# Redesigning a Minibinder Against an NlpC/P60 Domain

The target was an NlpC/P60 domain-containing protein from Rhodobacterales, belonging to a family best known for enzymes that cut peptides in bacterial cell walls. The sequence may be one domain of a larger protein.

Target sequence: MTAAAGHWTARWIGRPWVPGTGDCWSLARAVWAAEFGRVVPPVPVDPSSWRAGARAIAAALPDWLPADPPAEGDGVLMAQGRHPCHIGLWVAPAPGQPGRVLHSIERAGAICTPVDRLGLLGYRVVNCLRHRDWVVP

The binder was a minibinder of 88 residues, built mostly from helices joined by short loops.

Starting design: SKMKKLLKELIKAGGDEEKSIAILKELKKEAKKKLKGDEDIDDEDIEALEKAFRSMAVNHYDTIPLDDDFYEIFGLMRELDKKRKKRR

Predicted structure:
Amino acid sequence: MTAAAGHWTARWIGRPWVPGTGDCWSLARAVWAAEFGRVVPPVPVDPSSWRAGARAIAAALPDWLPADPPAEGDGVLMAQGRHPCHIGLWVAPAPGQPGRVLHSIERAGAICTPVDRLGLLGYRVVNCLRHRDWVVP
Amino acid sequence: SKMKKLLKELIKAGGDEEKSIAILKELKKEAKKKLKGDEDIDDEDIEALEKAFRSMAVNHYDTIPLDDDFYEIFGLMRELDKKRKKRR
């Protein structure tokens, strides 16, 4: 028996990846709104390619602060190679377990991946991020 | 195709962890054969691996630790897609 059966991530798993409406950023925005009550504006560029995605992420970064340690629902910025190109949400670890990332991947859809398994998908974590509007003075 | 047959079996297995992992290992074996061989790689092969990956994610994410084979299938799908595109 696990608490994971009722966990907030459960209803997102398996959602298809759809460019512009169900990609990594769009999934993250939907989850932030639905589970955390946090509104993050859409990116105005087409996220259909890794370069468009990388540019969209770069344009959004000035509003985001490093989060160390990350908390539930913080952004997880990831890269394939030199440039950040992918975003997900931090899922706090159960005791004795690594943290996980809820993210949407082309061809795979929305999945929850332990941080120590991201390399098998070709990703590495660049930074964890918290929007400045979520940091209460 | 054999990958399509294995996908059907995986979907039928549903939440059966042991059976699902066994079928995933067979899918991995078939993907490796296609990657090494001269056989054509068609859209059905790629779609079968995509759907298998998604089926595993949906049916097992809470009840079993996802096996390294789960993540390896994703990598093999990408390599097959790359090989298919090179032939064109």

The starting design sat nowhere in particular: modelling gave no placement on the target that could be trusted, so no contact could be assigned to any of its side chains. Each trial below changed one or more binder residues in the working design, meaning the best design so far. Both the structures and the verdicts on binding were computed, the verdicts by scoring the interfaces in predicted structures, and nothing was measured at the bench.

1. The first trial combined p.Glu50Lys + p.Ala57Ser + p.Tyr61Trp + p.Asp81Glu. Residues 50 and 57 lay in the binder's helix 3, Tyr61 in the loop after it, and Asp81 in helix 5. With no reliable pose, their earlier roles at the interface were unknown. Predicted binding was weaker, and the starting design remained the working design. The variant had no dependable pose either, so the contacts cannot explain the loss.

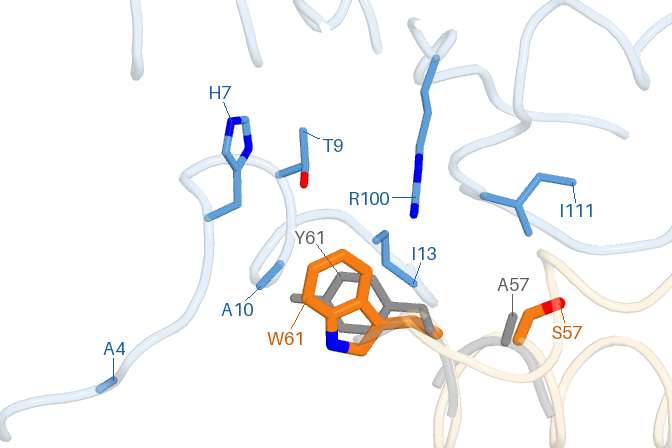
Close-up of p.Tyr61Trp and p.Ala57Ser near the target's Ala10, Ile13 and Arg100, with old side chains in gray, new ones in orange and target residues in blue. Throughout, dashed lines are the polar contacts of just the one model drawn; the description keeps to bonds found in a majority of the models.

2. Next came p.Glu50Ser + p.Tyr71Leu, the first in helix 3 and the second in helix 5. Here too the old side chains had no contacts that could be read with confidence. The pair was predicted to be deleterious, and the working design did not change. Its placement was again uncertain, which leaves the result unexplained.

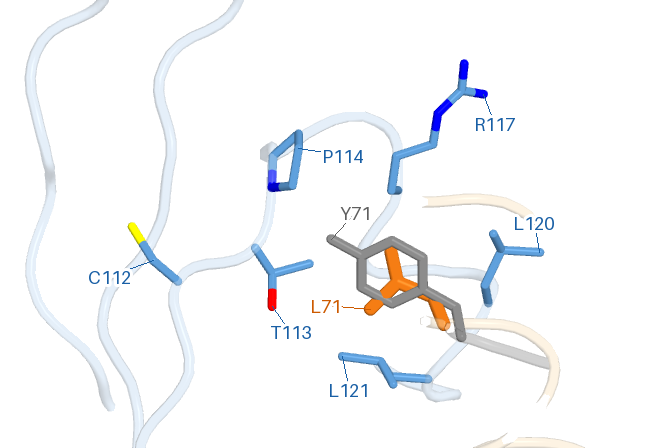
Close-up of p.Tyr71Leu near the target's Thr113, Arg117, Leu120 and Leu121.

3. This trial joined p.Glu50Ser to three mutations in helix 4: p.Asp62Glu + p.Pro65Met + p.Leu66Gln. None of the old residues had a known partner. The result was a predicted gain, and all four mutations were carried forward. A readable interface now appeared. Binder Ser50 hydrogen-bonded to the backbone of the target's Arg107 and rested against that residue, Glu62 met Ala4, and Met65 lay against Arg100 and Pro114. Gln66 made only light contact with Pro114 and Arg117. Because p.Glu50Ser had also been part of the weaker pair in trial 2, it was probably not enough by itself, but the credit cannot be divided further.

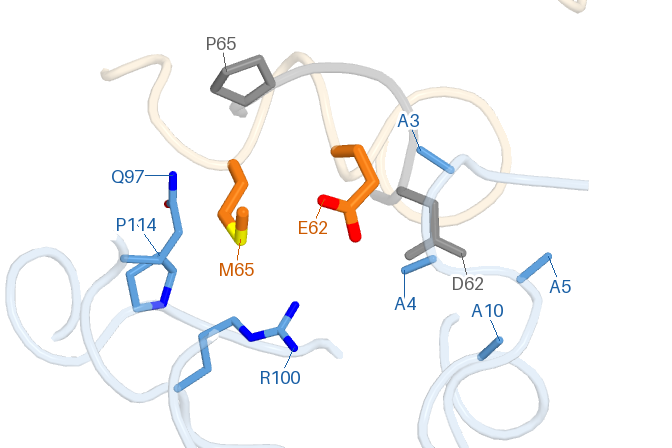
Close-up of p.Asp62Glu and p.Pro65Met near the target's Ala4, Arg100 and Pro114.

4. The mutations were p.Tyr61Arg + p.Glu62Lys + p.Met77Gln. In the working design, Tyr61 nestled against the target's Ile13 and Cys112, Glu62 touched Ala4, and Met77, in helix 5, covered part of Arg107. Predicted binding was weaker with the three changes, so none was kept. The confident pose was lost, leaving no new contacts to describe. One likely factor is charge: Lys62 replaced an acid with a base not far from the target's own positive Arg100.

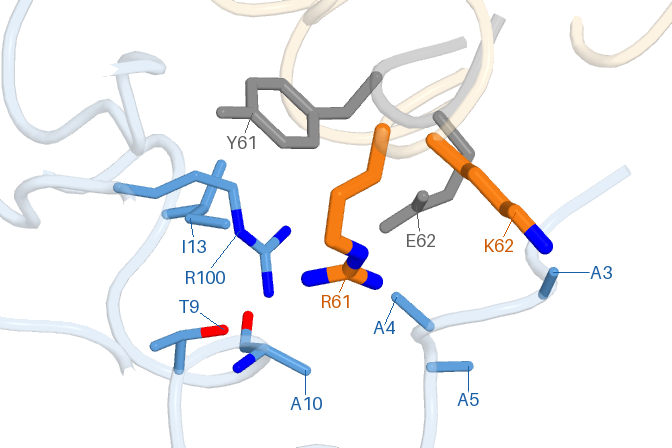
Close-up of p.Tyr61Arg and p.Glu62Lys near the target's Ala4, Ile13 and Arg100.

5. Three aromatic residues were changed together: p.Phe53Leu + p.Tyr71Pro + p.Phe74Trp. Phe53, in helix 3, had pressed against the target's Ala108 and Ile111. In helix 5, Tyr71 covered Thr113, Arg117, Leu120 and Leu121, while Phe74 met Ile105, Ala108 and Leu121. A large predicted loss followed, and the working design stood. No trustworthy placement survived. Proline tends to break helices, so Pro71 may have disturbed helix 5 itself, though the trial does not isolate it.

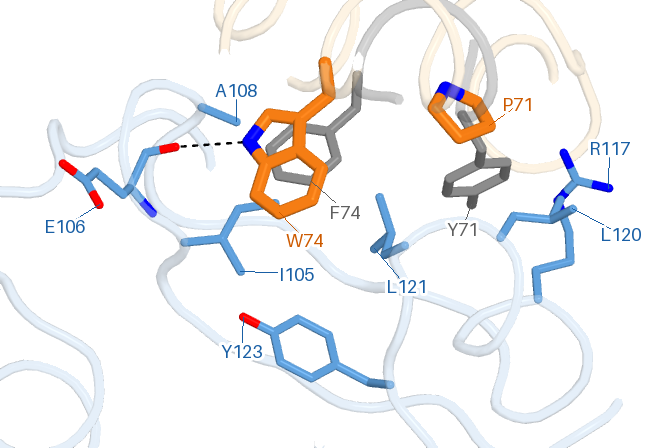
Close-up of p.Phe74Trp and p.Tyr71Pro near the target's Ile105, Ala108, Leu120 and Leu121.

6. Here the set was p.Glu17Thr + p.Phe74Ile + p.Gly75Arg. Glu17, in helix 2, and Gly75, in helix 5, had no lasting contact with the target, whereas Phe74 still lay against Ile105, Ala108 and Leu121. Predicted binding was much stronger, and the three mutations entered the working design. Ile74 kept Ala108 and Leu121 but gave up Ile105; Thr17 and Arg75 touched nothing consistently. Elsewhere, binder Asp43 and Glu47 formed salt bridges with the target's Arg107, and Phe70 reached Ile111, while Met65 moved off Pro114. The new pairing of opposite charges at Arg107 may have helped, but which mutation brought it about is unknown.

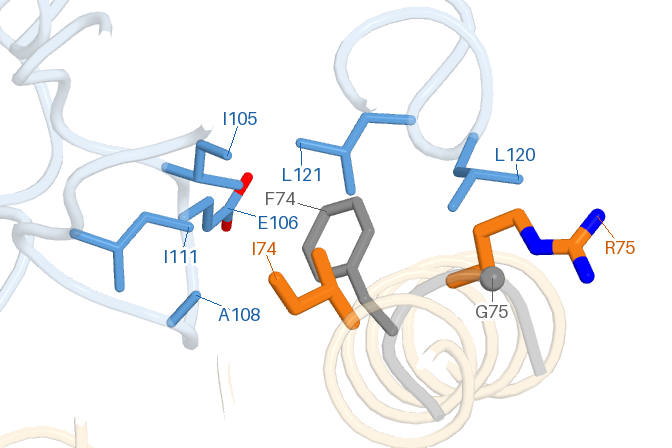
Close-up of p.Phe74Ile and p.Gly75Arg near the target's Ile105, Ala108, Leu120 and Leu121.

7. This trial tested p.Glu47Arg + p.Ala57Leu + p.Tyr61Lys. Glu47 held its salt bridge with the target's Arg107, and Ala57 grazed Ile13 and Ile111. Tyr61 leaned on Ala3 and Cys112 and hydrogen-bonded to the backbone of Cys112. Together the changes were predicted to be neutral, and they were not carried forward. Leu57 now sat firmly against Ile13 and Ile111, and Met65 reached the same two residues. Lys61 only skimmed Ala10 and Ile13, Arg47 touched nothing steadily, and Asp43 also lost its salt bridge. Added nonpolar contact may have offset the lost charge pairing.

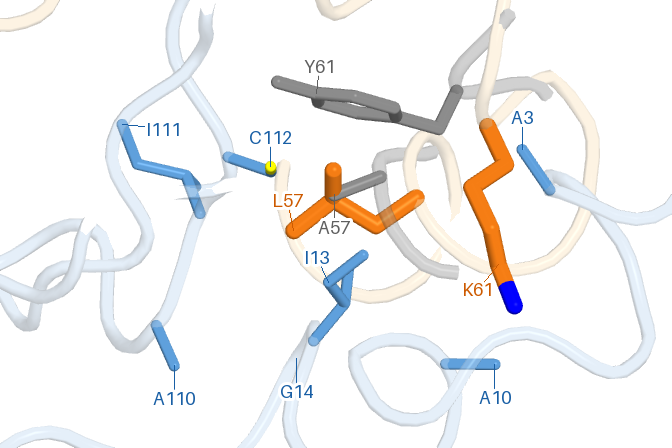
Close-up of p.Tyr61Lys and p.Ala57Leu near the target's Ala3, Ile13, Ile111 and Cys112.

8. The next combination was p.Asp43Ser + p.Ile74Arg + p.Arg78Glu. Asp43 paired with the target's Arg107, Ile74 lay against Ala108 and Leu121, and Arg78, in helix 5, hydrogen-bonded to Tyr123 and to the backbone of Leu121. The trio was predicted to be strongly deleterious, leaving the working design as it was. Arg74 found Ile105, Leu121 and the backbone of Glu106, but Ser43 and Glu78 had no steady partners. Glu47 also lost its salt bridge. With both acidic partners of Arg107 gone, lost charge attraction is a plausible contributor.

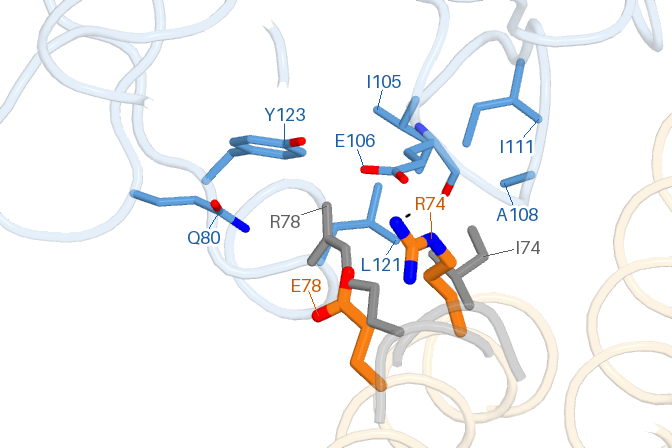
Close-up of p.Ile74Arg and p.Arg78Glu near the target's Ile105, Glu106, Leu121 and Tyr123.

9. The mutations p.Arg54Leu + p.Glu62Lys + p.Arg75Lys were tried together. Arg54, in helix 3, stretched over the target's Gly14, Pro16, Ala108 and Gly109. Glu62 just reached Arg100, and Arg75 had no settled contact. A large predicted loss resulted, and nothing was adopted. The model no longer offered a reliable pose. Lys62 would have set a positive charge near positive Arg100, a likely penalty, although the other two changes may have mattered as much.

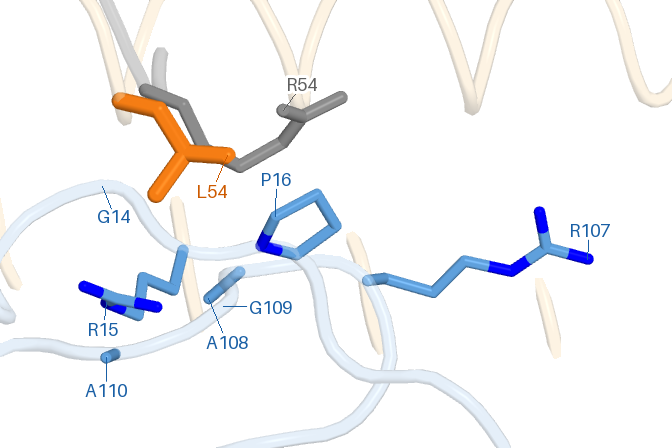
Close-up of p.Arg54Leu near the target's Gly14, Pro16, Ala108 and Gly109.

10. Four residues changed here: p.Phe53Tyr + p.Tyr61Trp + p.Arg78Asn + p.Arg84Gln. Phe53 touched the target's Ala108 and Ile111, and Tyr61 had its contacts with Ala3 and Cys112. Arg78 held Tyr123 and the backbone of Leu121, while Arg84, further along helix 5, sat close to the like-charged Arg107. The outcome was a predicted loss, so the working design was retained. Tyr53 kept only Ala108, Trp61 met Ile13 and Cys112 without the hydrogen bond, and Asn78 and Gln84 made no steady contact. Asparagine is shorter than arginine, which may be why the hydrogen bonds at position 78 vanished.

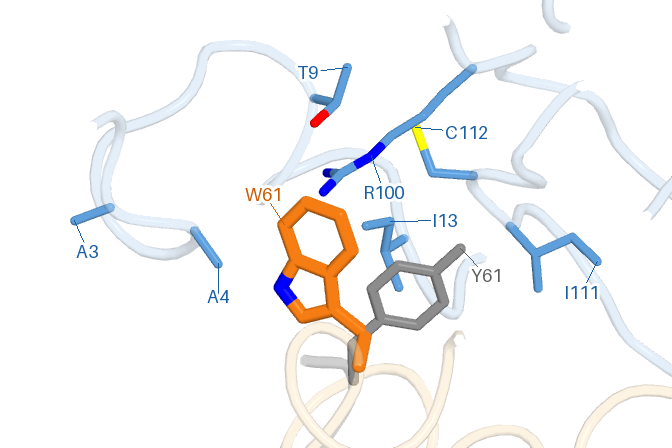
Close-up of p.Tyr61Trp near the target's Ala3, Ile13 and Cys112.

11. This set was p.Tyr61Arg + p.Glu62Asp + p.Met65Tyr + p.Tyr71Lys. Before the change, Tyr61 engaged the target's Ala3 and Cys112, Glu62 brushed Arg100, and Met65 lay against Arg100. Tyr71 covered Thr113, Arg117, Leu120 and Leu121. Predicted binding was far weaker, and all four were dropped. No confident arrangement remained. Lys71 would have placed a charge among leucines and beside another positive residue, Arg117, which probably suited the site poorly.

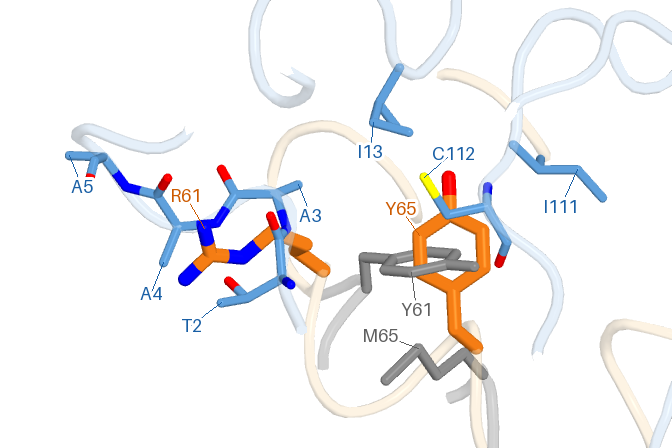
Close-up of p.Tyr61Arg and p.Met65Tyr, laid onto the earlier design's pose, near the target's Ala3, Ile13, Ile111 and Cys112.

12. In this trial, p.Phe53Val + p.Tyr61Ile + p.Tyr71Val replaced three aromatic residues with branched nonpolar ones. The old side chains had the same partners as before: Ala108 and Ile111 for Phe53, Ala3 and Cys112 for Tyr61, and the Thr113-to-Leu121 patch for Tyr71. Predicted binding was essentially unchanged, and the working design was not replaced. Val53 kept Ala108, Ile61 settled against Ala3, Ala10 and Ile13, and Val71 kept Leu120 and Leu121. These surfaces are largely nonpolar, which may explain why smaller nonpolar side chains were tolerated, even with the Asp43 salt bridge gone.

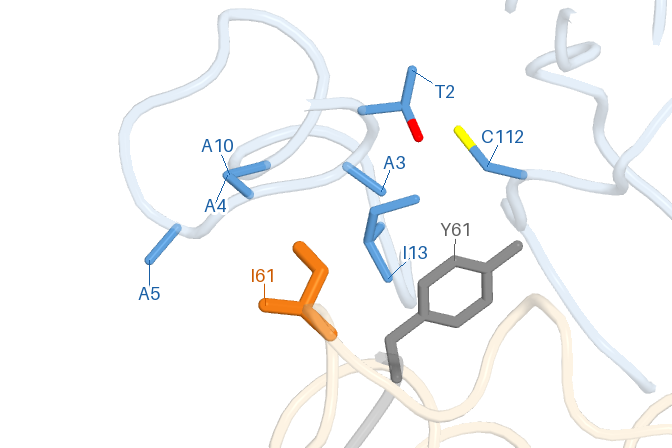
Close-up of p.Tyr61Ile near the target's Ala3, Ala10, Ile13 and Cys112.

13. A single mutation, p.Glu62Tyr, was made in helix 4. Glu62 had done little more than brush the target's Arg100. The change was predicted to be beneficial and became part of the working design. Tyr62 lay against Ala4 and Arg100 and hydrogen-bonded to Arg100. Met65 also gained Ile111, while Asp43 lost its salt bridge with Arg107. An aromatic ring with a hydroxyl offers Arg100 both a broad face and a polar partner, a likely reason for the gain.

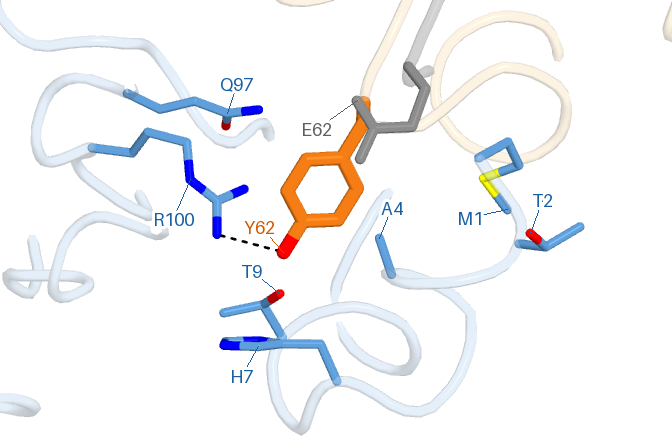
Close-up of p.Glu62Tyr near the target's Ala4 and Arg100.

14. The four mutations were p.Tyr62Phe + p.Tyr71His + p.Ile74Lys + p.Asp81Val. Tyr62 had its new contacts with the target's Ala4 and Arg100, and Tyr71 now covered Ile111 as well as its earlier patch. Ile74 met Ala108 and Leu121. Asp81 formed a salt bridge with Arg107, though it also lay near the like-charged Glu106. The group brought a large predicted loss and was set aside. Its pose could not be trusted. Lys74 would have carried a charge into a nonpolar spot, one plausible cause among several.

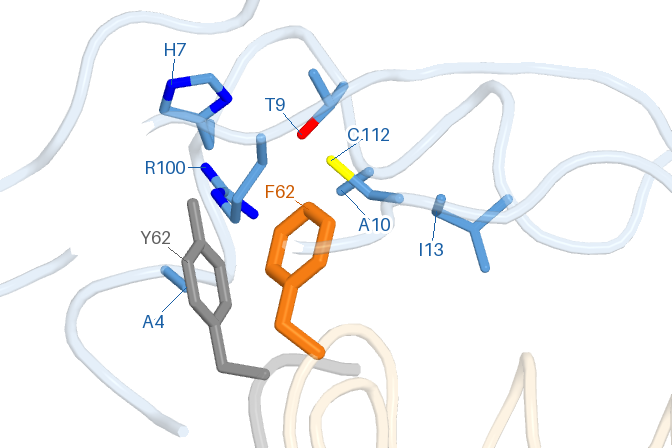
Close-up of p.Tyr62Phe, laid onto the earlier design's pose, near the target's Ala4, Arg100 and Cys112.

15. Here p.Val58Trp in helix 3 was joined by p.Phe70Ser + p.Asp81Glu + p.Lys85Leu in helix 5. Val58 rested on the target's Ile13 and Phe70 on Ile111. Asp81 paired with Arg107, and Lys85 formed a salt bridge with Glu106 despite lying near Arg107. Predicted binding fell sharply, so the working design held. There was no reliable pose to inspect. Leucine cannot form a salt bridge, so losing the link to Glu106 may have contributed.

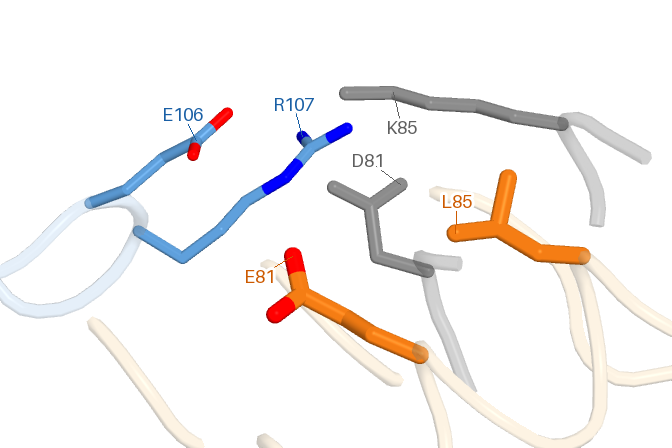
Close-up of p.Asp81Glu and p.Lys85Leu near the target's Glu106 and Arg107.

16. Two helix 5 mutations followed, p.Asp68His + p.Tyr71Leu. Asp68 formed a salt bridge with the target's Arg117 and touched Leu120, while Tyr71 covered Ile111, Thr113, Arg117, Leu120 and Leu121. The pair gave a predicted gain and was carried forward. His68 kept Leu120 but not the salt bridge, and Leu71 kept everything except Ile111. Gln66 newly hydrogen-bonded to Arg100 and met Pro114, and Arg78 regained the Leu121 backbone. Leucine's nonpolar side chain suits the two target leucines, but the trial does not show which mutation helped.

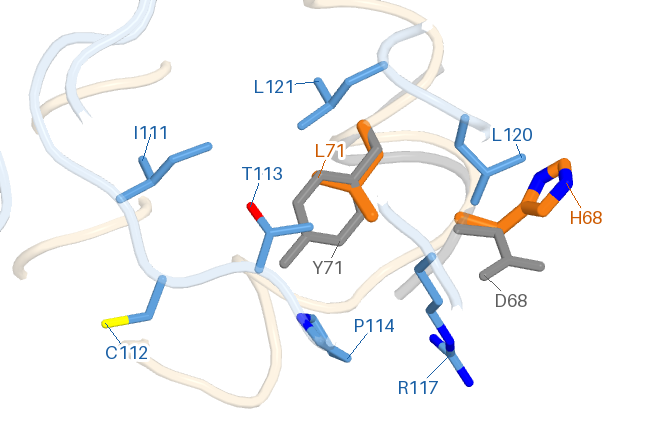
Close-up of p.Tyr71Leu and p.Asp68His near the target's Thr113, Arg117, Leu120 and Leu121.

17. This trial paired p.Thr63Leu, in helix 4, with p.Asp81Trp, in helix 5. Thr63 made slight contact with the target's Thr2, and Asp81 held its salt bridge with Arg107. Together they were predicted to be strongly deleterious, and neither was kept. The pose became unreliable. Tryptophan has no charge to offer Arg107, which may account for part of the loss.

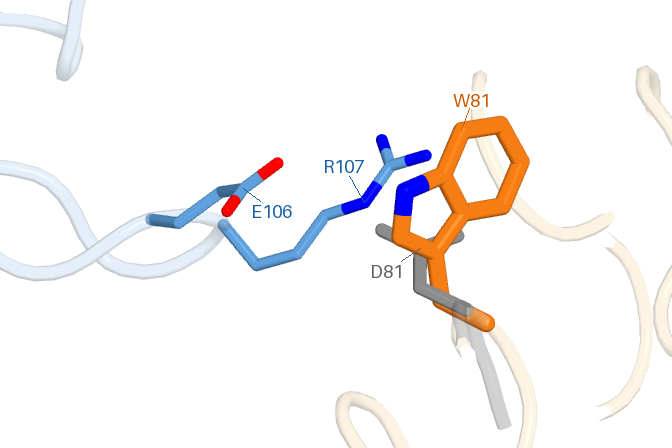
Close-up of p.Asp81Trp, laid onto the earlier design's pose, near the target's Glu106 and Arg107.

18. Position 62 was changed alone, by p.Tyr62Asp. Tyr62 now lay against the target's Ala3, Arg100 and Cys112. The mutation caused a large predicted loss, and tyrosine stayed. Asp62 made only faint contact with Met1, Thr2, Ala3 and Ala4, and Gln66 lost its hydrogen bond to Arg100. Asp62 kept a charge that could attract arginine but lacked tyrosine's size and ring, so the lost contact area is the likelier explanation.

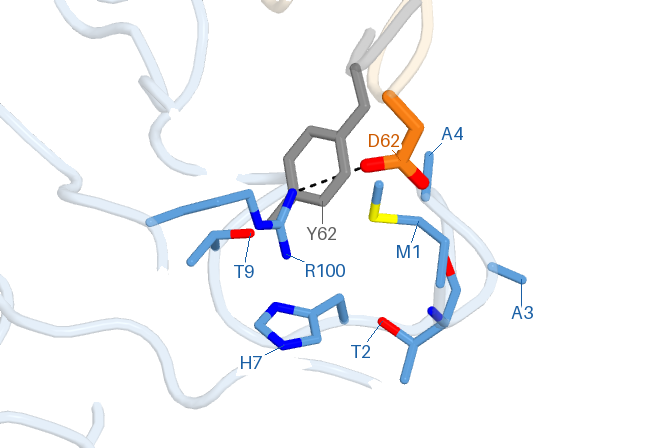
Close-up of p.Tyr62Asp near the target's Thr2, Ala3, Ala4 and Arg100.

19. The mutations were p.Arg54Leu + p.Met65Ile + p.Leu71Tyr + p.Arg78Lys. Arg54 covered the target's Gly14, Pro16 and Ala108; Met65 met Ile13, Ile111 and Cys112; Leu71 had its four partners from Thr113 to Leu121. Arg78 touched Ile105 and Tyr123 and hydrogen-bonded to the Leu121 backbone. Predicted binding was much weaker, and the working design was kept. Leu54 swapped Pro16 for Gly109, Ile65 shifted to Pro114 alone, and Tyr71 had the same partners as leucine. Lys78 made only loose contacts, and Glu47 lost its salt bridge with Arg107. The loss of several polar links may have outweighed the nonpolar contact that remained.

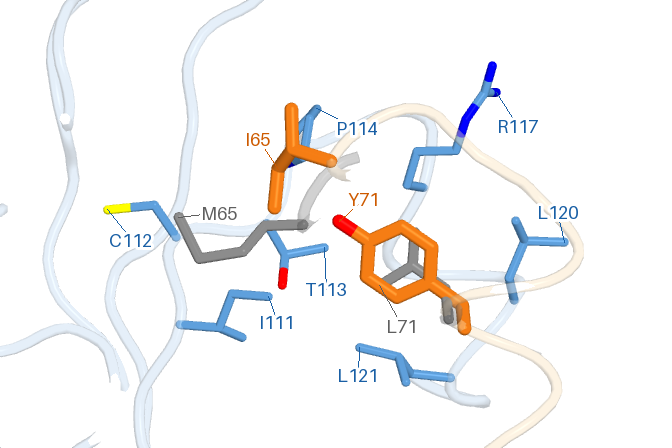
Close-up of p.Leu71Tyr and p.Met65Ile near the target's Ile111, Thr113, Pro114 and Leu121.

The working design left standing was the one from trial 16, the overall best. Its predicted binding was far stronger than that of the starting design, and its modelled pose was confident.

Final design: SKMKKLLKELIKAGGDTEKSIAILKELKKEAKKKLKGDEDIDDEDIEALSKAFRSMAVNHYYTIMQDHDFLEIIRLMRELDKKRKKRR

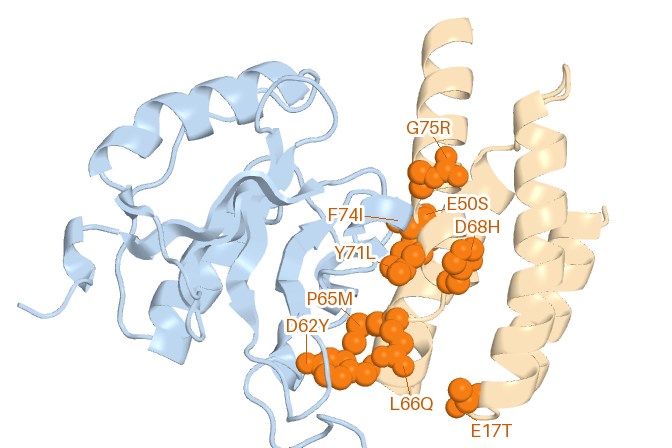
The whole final complex, with the target in pale blue, the binder in pale orange and the side chains that differ from the start as orange spheres.

**What this target wants from a binder**

The predictions favor a binder that covers the target's nonpolar patches while answering its exposed arginines. Position 62 gives the clearest lesson, since it was changed alone twice: tyrosine against Arg100 was favored over both glutamate and aspartate. Lysine there appeared only in losing combinations.

Helix 5 is favored with nonpolar side chains at 71 and 74, facing Leu120, Leu121 and Ala108. Leucine at 71 and isoleucine at 74 were part of gains, while charged replacements came with large losses. Leucine at 71 had also been in a losing pair before any pose was clear, so its benefit may depend on the surrounding design. Methionine at 65 suits the surface around Ile13, Ile111 and Cys112, though its alternatives were never tested alone.

Around Arg107, the predictions favor acids at 47 and 81, with Ser50 as a polar neighbor and Lys85 answering Glu106. The evidence is firmer for Asp81, whose replacements all came in losing groups, than for Glu47, whose change to arginine belonged to a neutral one. Arginine is favored at 78, where glutamate, asparagine and lysine all accompanied losses. Arg54 also looks worth keeping, but leucine there was tested only in company.

Position 61 is more forgiving. Tyrosine makes the most of Ala3, Ala10 and Ile13, yet isoleucine and lysine appeared in neutral sets, while tryptophan and arginine appeared only in weaker ones. The main things to avoid are positive charge facing Arg100, charge buried against the leucines, proline within helix 5, and the loss of acidic partners for Arg107.